# Refining a nanobody against a peptidase A2 domain-containing protein

The target is a peptidase A2 domain-containing protein from an Acidobacteriota bacterium.

Target sequence: MAEQLTFDVKHIYPDDVDGITLEVILISGTTSTRTKAKLDCGADHCIFSREVGLKLGIDIESGLPKRMSSLTGTLDTFGHEITIQVAGIALHSVVYFAKHAGLPRNLLGRHGCIRQMFVGLVDYDNTLYLSPYSR

Starting nanobody, numbered sequentially along the chain: QVQLVETGGGLVQPGGSLRLSCTASGFTRIINLMTWYRQAPGKQRELVAVILVRSGYTNYTDSVRGRFTISRDNTKNMVYLQMNSLKPEDTAVYYCNVQFSDSWGQGTQVTVSS

The two are predicted to dock like this:
Amino acid sequence: MAEQLTFDVKHIYPDDVDGITLEVILISGTTSTRTKAKLDCGADHCIFSREVGLKLGIDIESGLPKRMSSLTGTLDTFGHEITIQVAGIALHSVVYFAKHAGLPRNLLGRHGCIRQMFVGLVDYDNTLYLSPYSR
Amino acid sequence: QVQLVETGGGLVQPGGSLRLSCTASGFTRIINLMTWYRQAPGKQRELVAVILVRSGYTNYTDSVRGRFTISRDNTKNMVYLQMNSLKPEDTAVYYCNVQFSDSWGQGTQVTVSS
């Protein structure tokens, strides 16, 4: 018997050299901003640019510090309580904003996005299936 | 309506310990994000600790890292903050929060003085 999952959302993504990108709305209190982020199951956290944090009116450095390592060095970030809306699904988590400007790419990672959903990927068809994870 | 009740504060000497508790009631959804904040007199409320329930991920502000531990009791919908090696600068009213709450409990006062 094959395993089956049922999903609420079917999302077609563009064939993009930057990977599987999604439009997201970030919400902090009553302020929101729309941006794009790469779905990255290899990333432990959701990481967004300093500029996105400023648009949300966040005092970036008042958040929970976290230093992240990459091939090109270290990235200093600060964690804040954020609601992420992606493909009509609302996710509440801690999202990390870069200390310095110039982050090349926003990421939707495991601890704040992916672990809150069932995720199905048929990349040959550029298709992502999503549902909120429920127990 | 979500209600948050913080308990466990008190007066302690430097180096002492306290365990704060937070009871959240009135929620209708699975809670994944739980936090502790604190507010010292004349300062803005600051995020102190976070736990993501499903992954067990925790993080802390630098001034408390290694001294404070956030944890949860899934069977009782309770969140704890174990506070060790307390310092006078930890003096504040402590508040918990959970996702979807846009109101705050009354908090619990922690005072660390010699």

All structures and effects on binding described here come from a prediction model, not from laboratory measurements.

## 1. Leu52→Met

What happens when a branched side chain in the binder's CDR2 becomes a flexible one? Leu52→Met is predicted to bind worse than the starting design. Leucine rests against the target's His111, while the methionine variant has no reliable modelled placement. Hydrophobic character alone apparently cannot stand in for leucine.

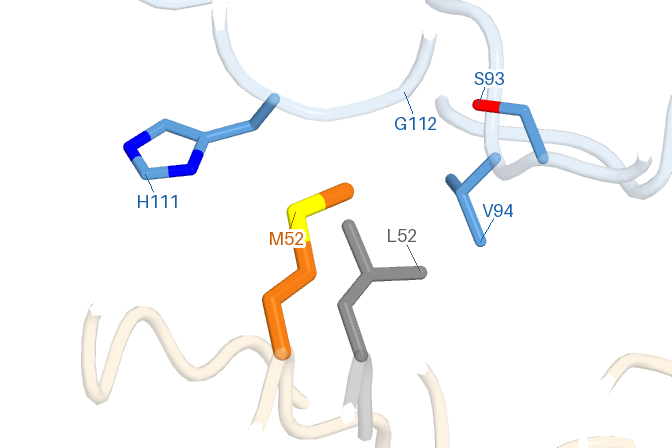
Leu52→Met, with the old side chain in gray, the new one in orange, and target residues Ser93, Val94, His111 and Gly112 in blue. Throughout, dashed lines are the polar contacts of just the one model drawn; the text counts only contacts that most of the models share.

## 2. Phe100→Leu

How does the starting design respond to losing an aromatic ring in CDR3? Phe100→Leu gives a poorer predicted binder. The ring lies against His92 on a target strand, and the smaller leucine may not sustain that contact here, though its position is too uncertain to tell.

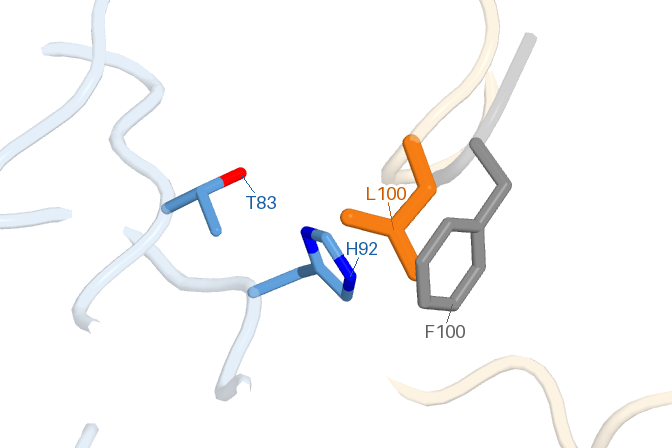
Phe100→Leu, overlaid on the earlier design's pose, near target Thr83 and His92.

## 3. Leu33→Gln

What does a polar side chain do at this CDR1 position? Leu33→Gln is predicted to be beneficial and becomes the running best. Leucine simply leans on the target's Glu81 and Ser93. Glutamine keeps the Ser93 contact and hydrogen-bonds to Glu81 and the backbone of Val94, which suggests that an amide suits the polar groups on these strands.

Elsewhere, binder Tyr57 gains a hydrogen bond to target Lys66. Binder Arg54 stops packing against target Tyr133, and binder Ser55 loses its hydrogen bond to target His111.

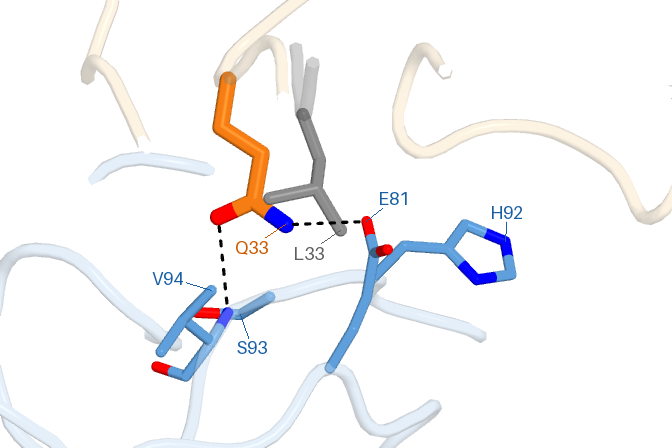
Leu33→Gln beside target Glu81, His92, Ser93 and Val94.

## 4. Asn32→Arg

With Gln33 in place, how does a long, positive neighbour fare? Asn32→Arg is predicted to be highly damaging. Asparagine hydrogen-bonds to the backbone of target His111 and touches Gln116, whereas the arginine variant cannot be placed with confidence. Crowding or repulsion from the target's nearby Arg115 could be responsible.

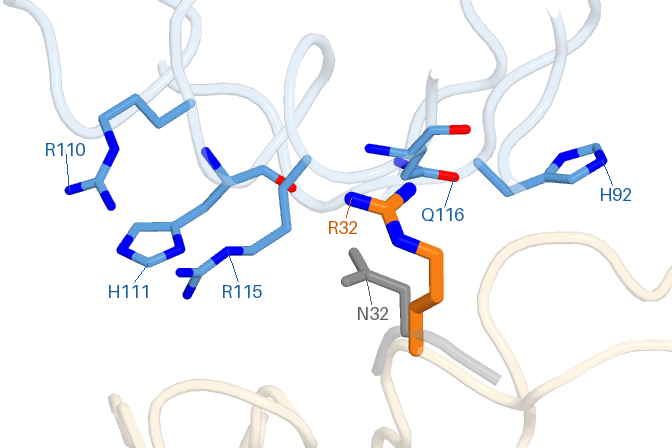
Asn32→Arg, overlaid on the earlier design's pose, near target His111, Arg115 and Gln116.

## 5. Phe100→Ser

What if the CDR3 ring gives way to a small polar group? Phe100→Ser is predicted to bind far worse. In the running best, phenylalanine only grazes target His92, and the serine variant yields no dependable complex. So faint a contact does not explain so large a loss.

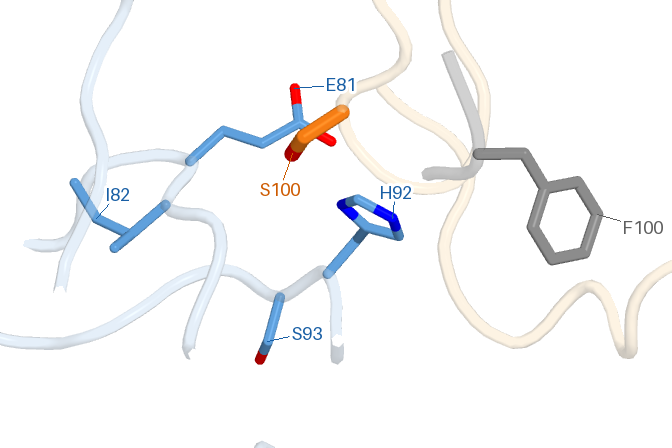
Phe100→Ser, overlaid on the earlier design's pose, near target Glu81, Ile82, His92 and Ser93.

## 6. Gln99→Lys

How does a positive charge compare with an amide in CDR3? With Gln99→Lys, the nanobody is much less likely to bind, by the model. Glutamine sits against target His92 and hydrogen-bonds to Gln116. The variant's placement is unresolved, but lysine cannot accept a hydrogen bond as glutamine can, and its charge may be costly to bury.

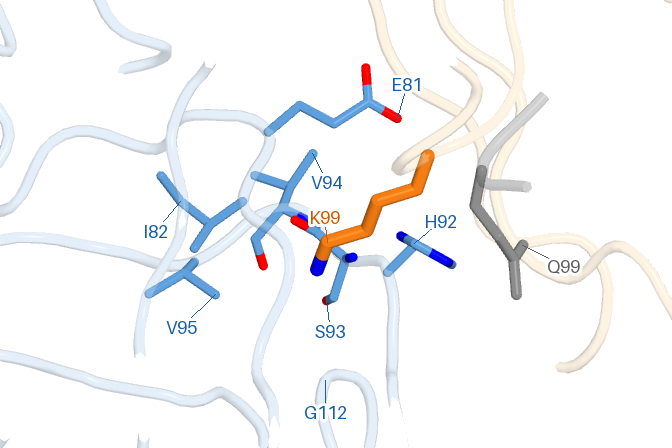
Gln99→Lys, overlaid on the earlier design's pose, near target Glu81, His92, Ser93 and Val94.

## 7. Met34→Trp

What follows from enlarging this CDR1 residue? Met34→Trp is predicted to be strongly deleterious. Methionine has no lasting contact with the target, yet the variant finds no convincing binding arrangement. This position usually points into a nanobody's core, so tryptophan may distort the loop from within.

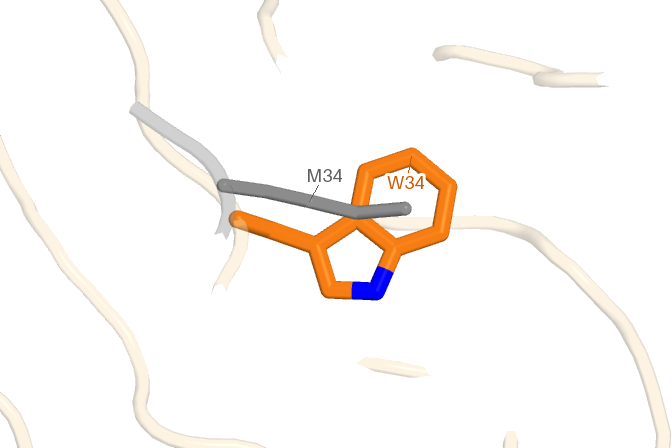
Met34→Trp, with no target residue near enough to draw.

## 8. Asn32→Met

How does an uncharged, hydrophobic replacement for the binder's Asn32 behave? Asn32→Met makes a far poorer predicted binder. No trustworthy complex emerges, and methionine lacks the amide that could bond to the backbone of target His111. Taken with step 4, this hints that long side chains fit badly here regardless of charge.

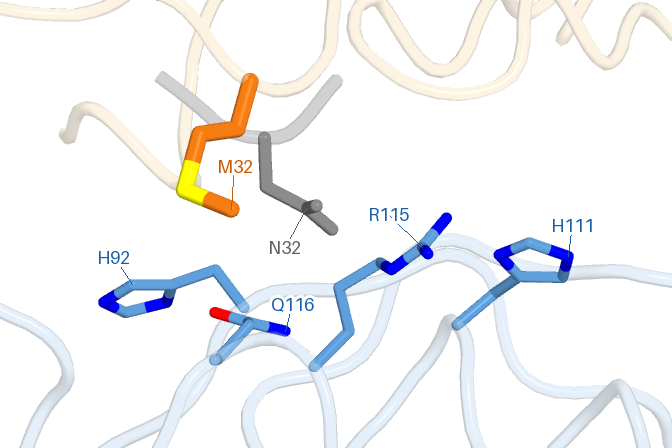
Asn32→Met, overlaid on the earlier design's pose, near target His92, His111, Arg115 and Gln116.

## 9. Leu52→Asp

What does a negative charge do where methionine was tried? Leu52→Asp is predicted to bind far better and joins Gln33 in the running best. Aspartate retains leucine's contact with target His111 and adds a salt bridge to Arg115 on a target helix. Neither leucine nor methionine can pair with that charge, which plausibly explains the difference.

The gain comes even though the hydrogen bonds from binder Gln33 to target Glu81 and from binder Tyr57 to target Lys66 disappear.

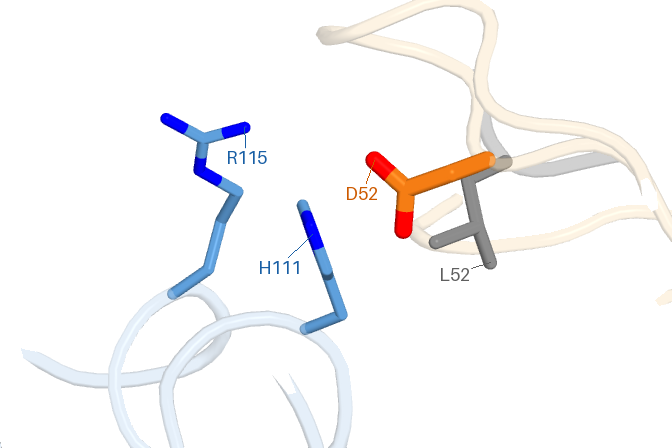
Leu52→Asp beside target His111 and Arg115.

## 10. Asn59→Thr

What comes of exchanging one small polar residue for another in CDR2? Asn59→Thr is predicted to be severely damaging. Asparagine nestles against target Leu64 and hydrogen-bonds to Tyr96 and the backbone of Pro65. The model cannot settle on a position for the variant, and threonine's hydroxyl probably lacks the reach and geometry to bridge those partners.

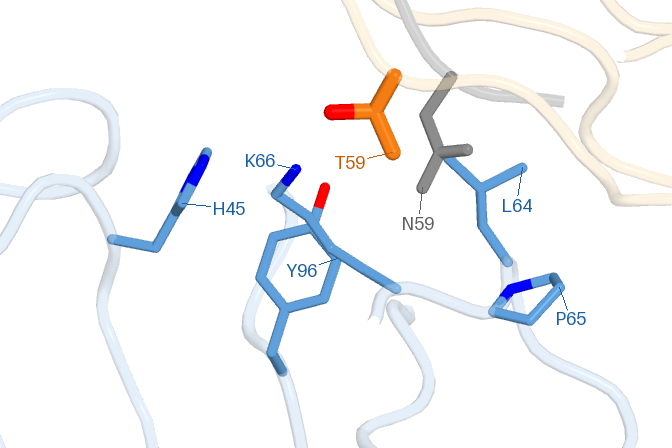
Asn59→Thr beside target His45, Leu64, Pro65, Lys66 and Tyr96.

## 11. Asn32→Ser

What if binder position 32 shrinks? Asn32→Ser is predicted to be neutral, so the running best keeps asparagine. Both residues touch target Gln116. Set beside arginine and methionine, this result suggests that the site accommodates compact polar side chains.

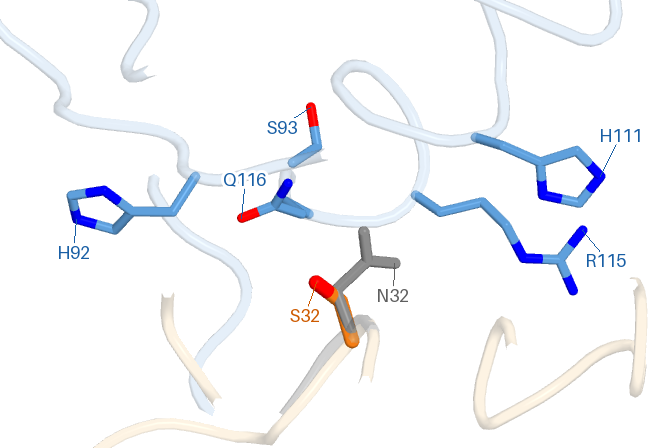
Asn32→Ser beside target His92, His111, Arg115 and Gln116.

## 12. Phe100→Leu

How does the substitution from step 2 fare now that the binder carries Gln33 and Asp52? This time Phe100→Leu is predicted to be advantageous, and it is carried forward. Where phenylalanine merely brushes target His92, leucine settles against Glu81 and Ile82.

Its branched, nonpolar shape may suit the isoleucine and the carbon stem of the glutamate. The earlier substitutions perhaps seat the binder so that leucine can reach this patch, although neither can be singled out.

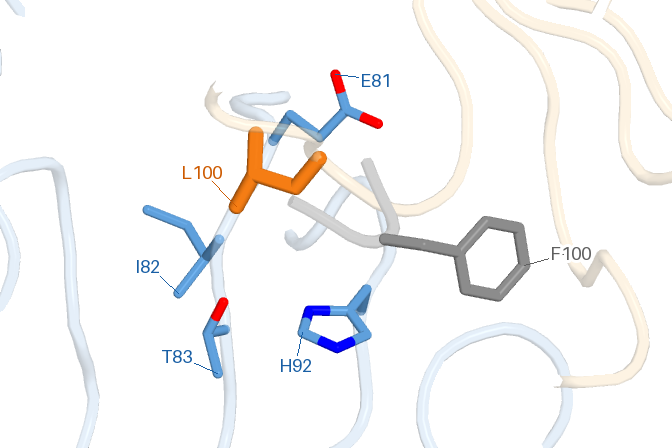
Phe100→Leu, with the old binder overlaid on the new pose, near target Glu81, Ile82, Thr83 and His92.

## 13. Asn59→Gly

What happens with no side chain at binder position 59? Asn59→Gly is predicted to bind much worse. The hydrogen bonds to target Tyr96 and the Pro65 backbone vanish, leaving only a glancing contact with Leu64. Binder Thr61 now meets Leu64 and binder Arg65 bonds to the Pro65 backbone, but these apparently cannot compensate. As with threonine, the missing amide is the likely cause.

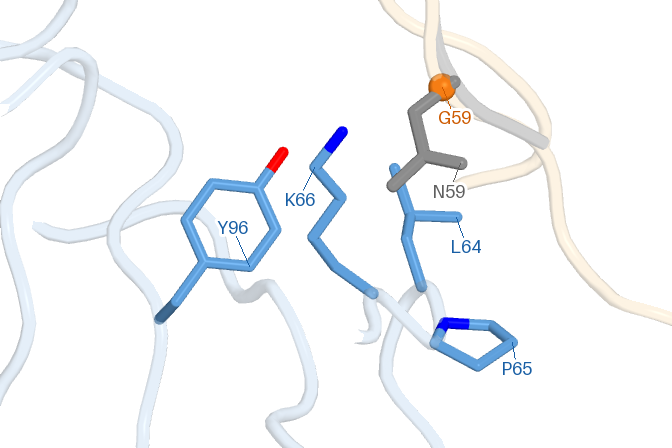
Asn59→Gly beside target Leu64, Pro65, Lys66 and Tyr96.

## 14. Tyr57→Trp

How does a larger aromatic ring affect CDR2? Tyr57→Trp is predicted to be tolerated, with no clear gain, and is not kept. Tyrosine lies against target His45 and Lys66 and hydrogen-bonds to Tyr96, while tryptophan presses against His45 and Tyr96 without that bond.

Binder Gln33 and Arg65 gain hydrogen bonds to the target backbone at His111 and Pro65, respectively, and binder Thr35 loses its bond to target Glu81. These changes may roughly cancel.

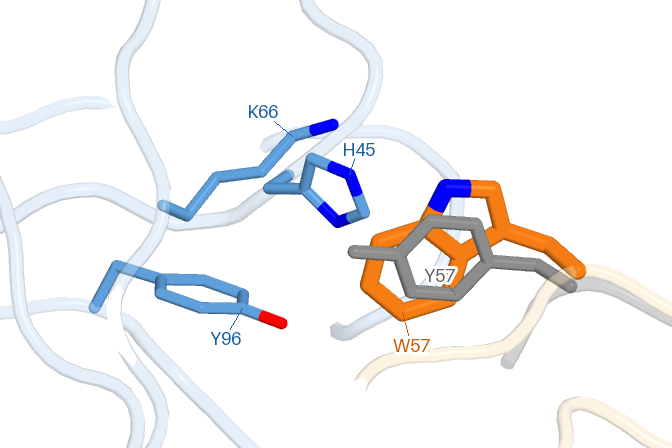
Tyr57→Trp beside target His45, Lys66 and Tyr96.

## 15. Ile31→Val

What does trimming a carbon from this CDR1 side chain do? After Ile31→Val, the nanobody is about as likely to bind, by the model, and isoleucine stays. Neither residue makes sustained contact with the target, which fits the lack of effect.

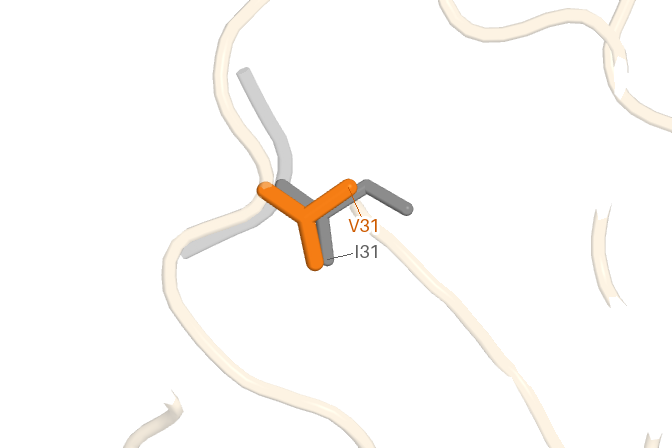
Ile31→Val, with no target residue near enough to draw.

## 16. Ser101→Asn

How does an amide compare with a hydroxyl at this CDR3 position? Ser101→Asn is predicted to be neutral and is not adopted. Serine has no consistent target partner, whereas asparagine hydrogen-bonds to target Thr83. The new bond may do little more than replace bonds to water.

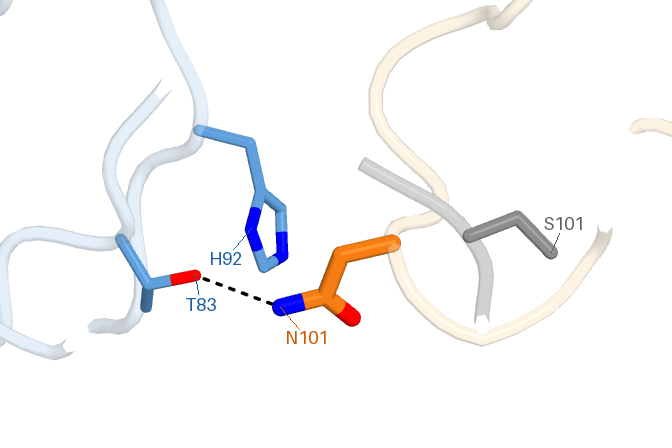
Ser101→Asn beside target Thr83 and His92.

## 17. Leu100→Pro

What happens when the binder's Leu100 becomes a rigid ring? Leu100→Pro is predicted to bind about as well, and the running best retains leucine. Proline preserves the contacts with target Glu81 and Ile82 and also reaches His92. Its nonpolar ring seems to cover the patch comparably.

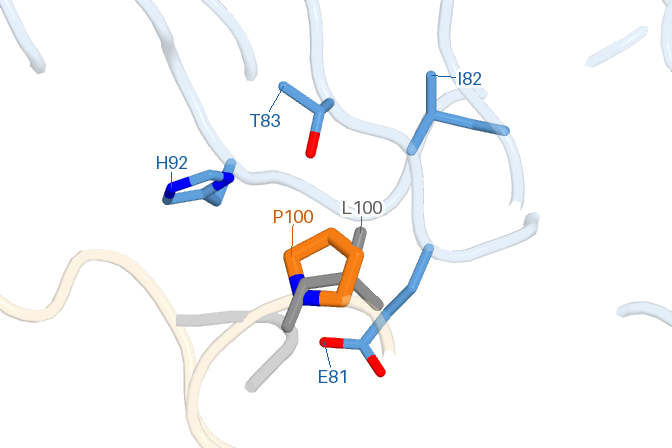
Leu100→Pro beside target Glu81, Ile82, Thr83 and His92.

## The final design and what the target wants

The best design overall carries Leu33→Gln + Leu52→Asp + Phe100→Leu. It is a far better predicted binder than the starting nanobody, and its interface is modelled with confidence.

Final sequence: QVQLVETGGGLVQPGGSLRLSCTASGFTRIINQMTWYRQAPGKQRELVAVIDVRSGYTNYTDSVRGRFTISRDNTKNMVYLQMNSLKPEDTAVYYCNVQLSDSWGQGTQVTVSS

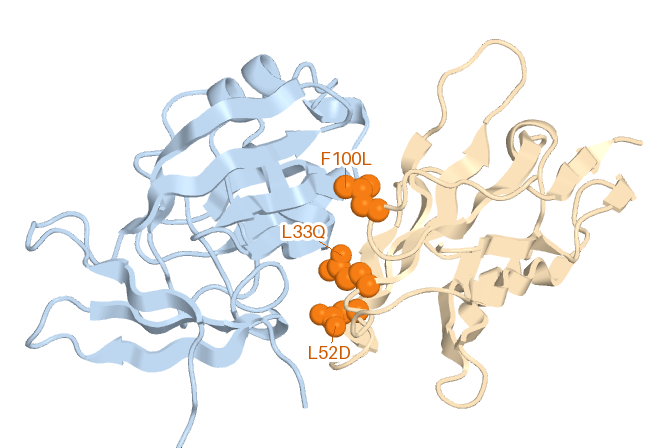
The whole final complex, with the target in pale blue, the binder in pale orange, and side chains that differ from the start as orange spheres.

The predictions favor polar side chains matched to specific partners. Aspartate at binder position 52, facing target His111 and Arg115, gives the largest gain, although the final model shows a hydrogen bond to His111 in place of the earlier salt bridge. Glutamine at binder position 33 reaches the backbone of target Val94, and asparagine at 59 links target Tyr96 with the Pro65 backbone.

Around these, the predictions favor an aromatic ring at binder position 57, against target His45, and a small polar residue at 32, beside target Gln116. Once Gln33 and Asp52 are present, leucine or proline at binder position 100 suits target Glu81 and Ile82. Binder Leu47 and Val50 also cover target Leu64, and binder Thr35 and Tyr37 bond to target Glu81, though no step tests them.

The model disfavors long side chains at binder position 32, tryptophan at 34, methionine at 52, threonine or glycine at 59, lysine at 99 and serine at 100. Such preferences can depend on the rest of the binder, as leucine at 100 shows, so a rejected substitution may deserve another try after the interface changes.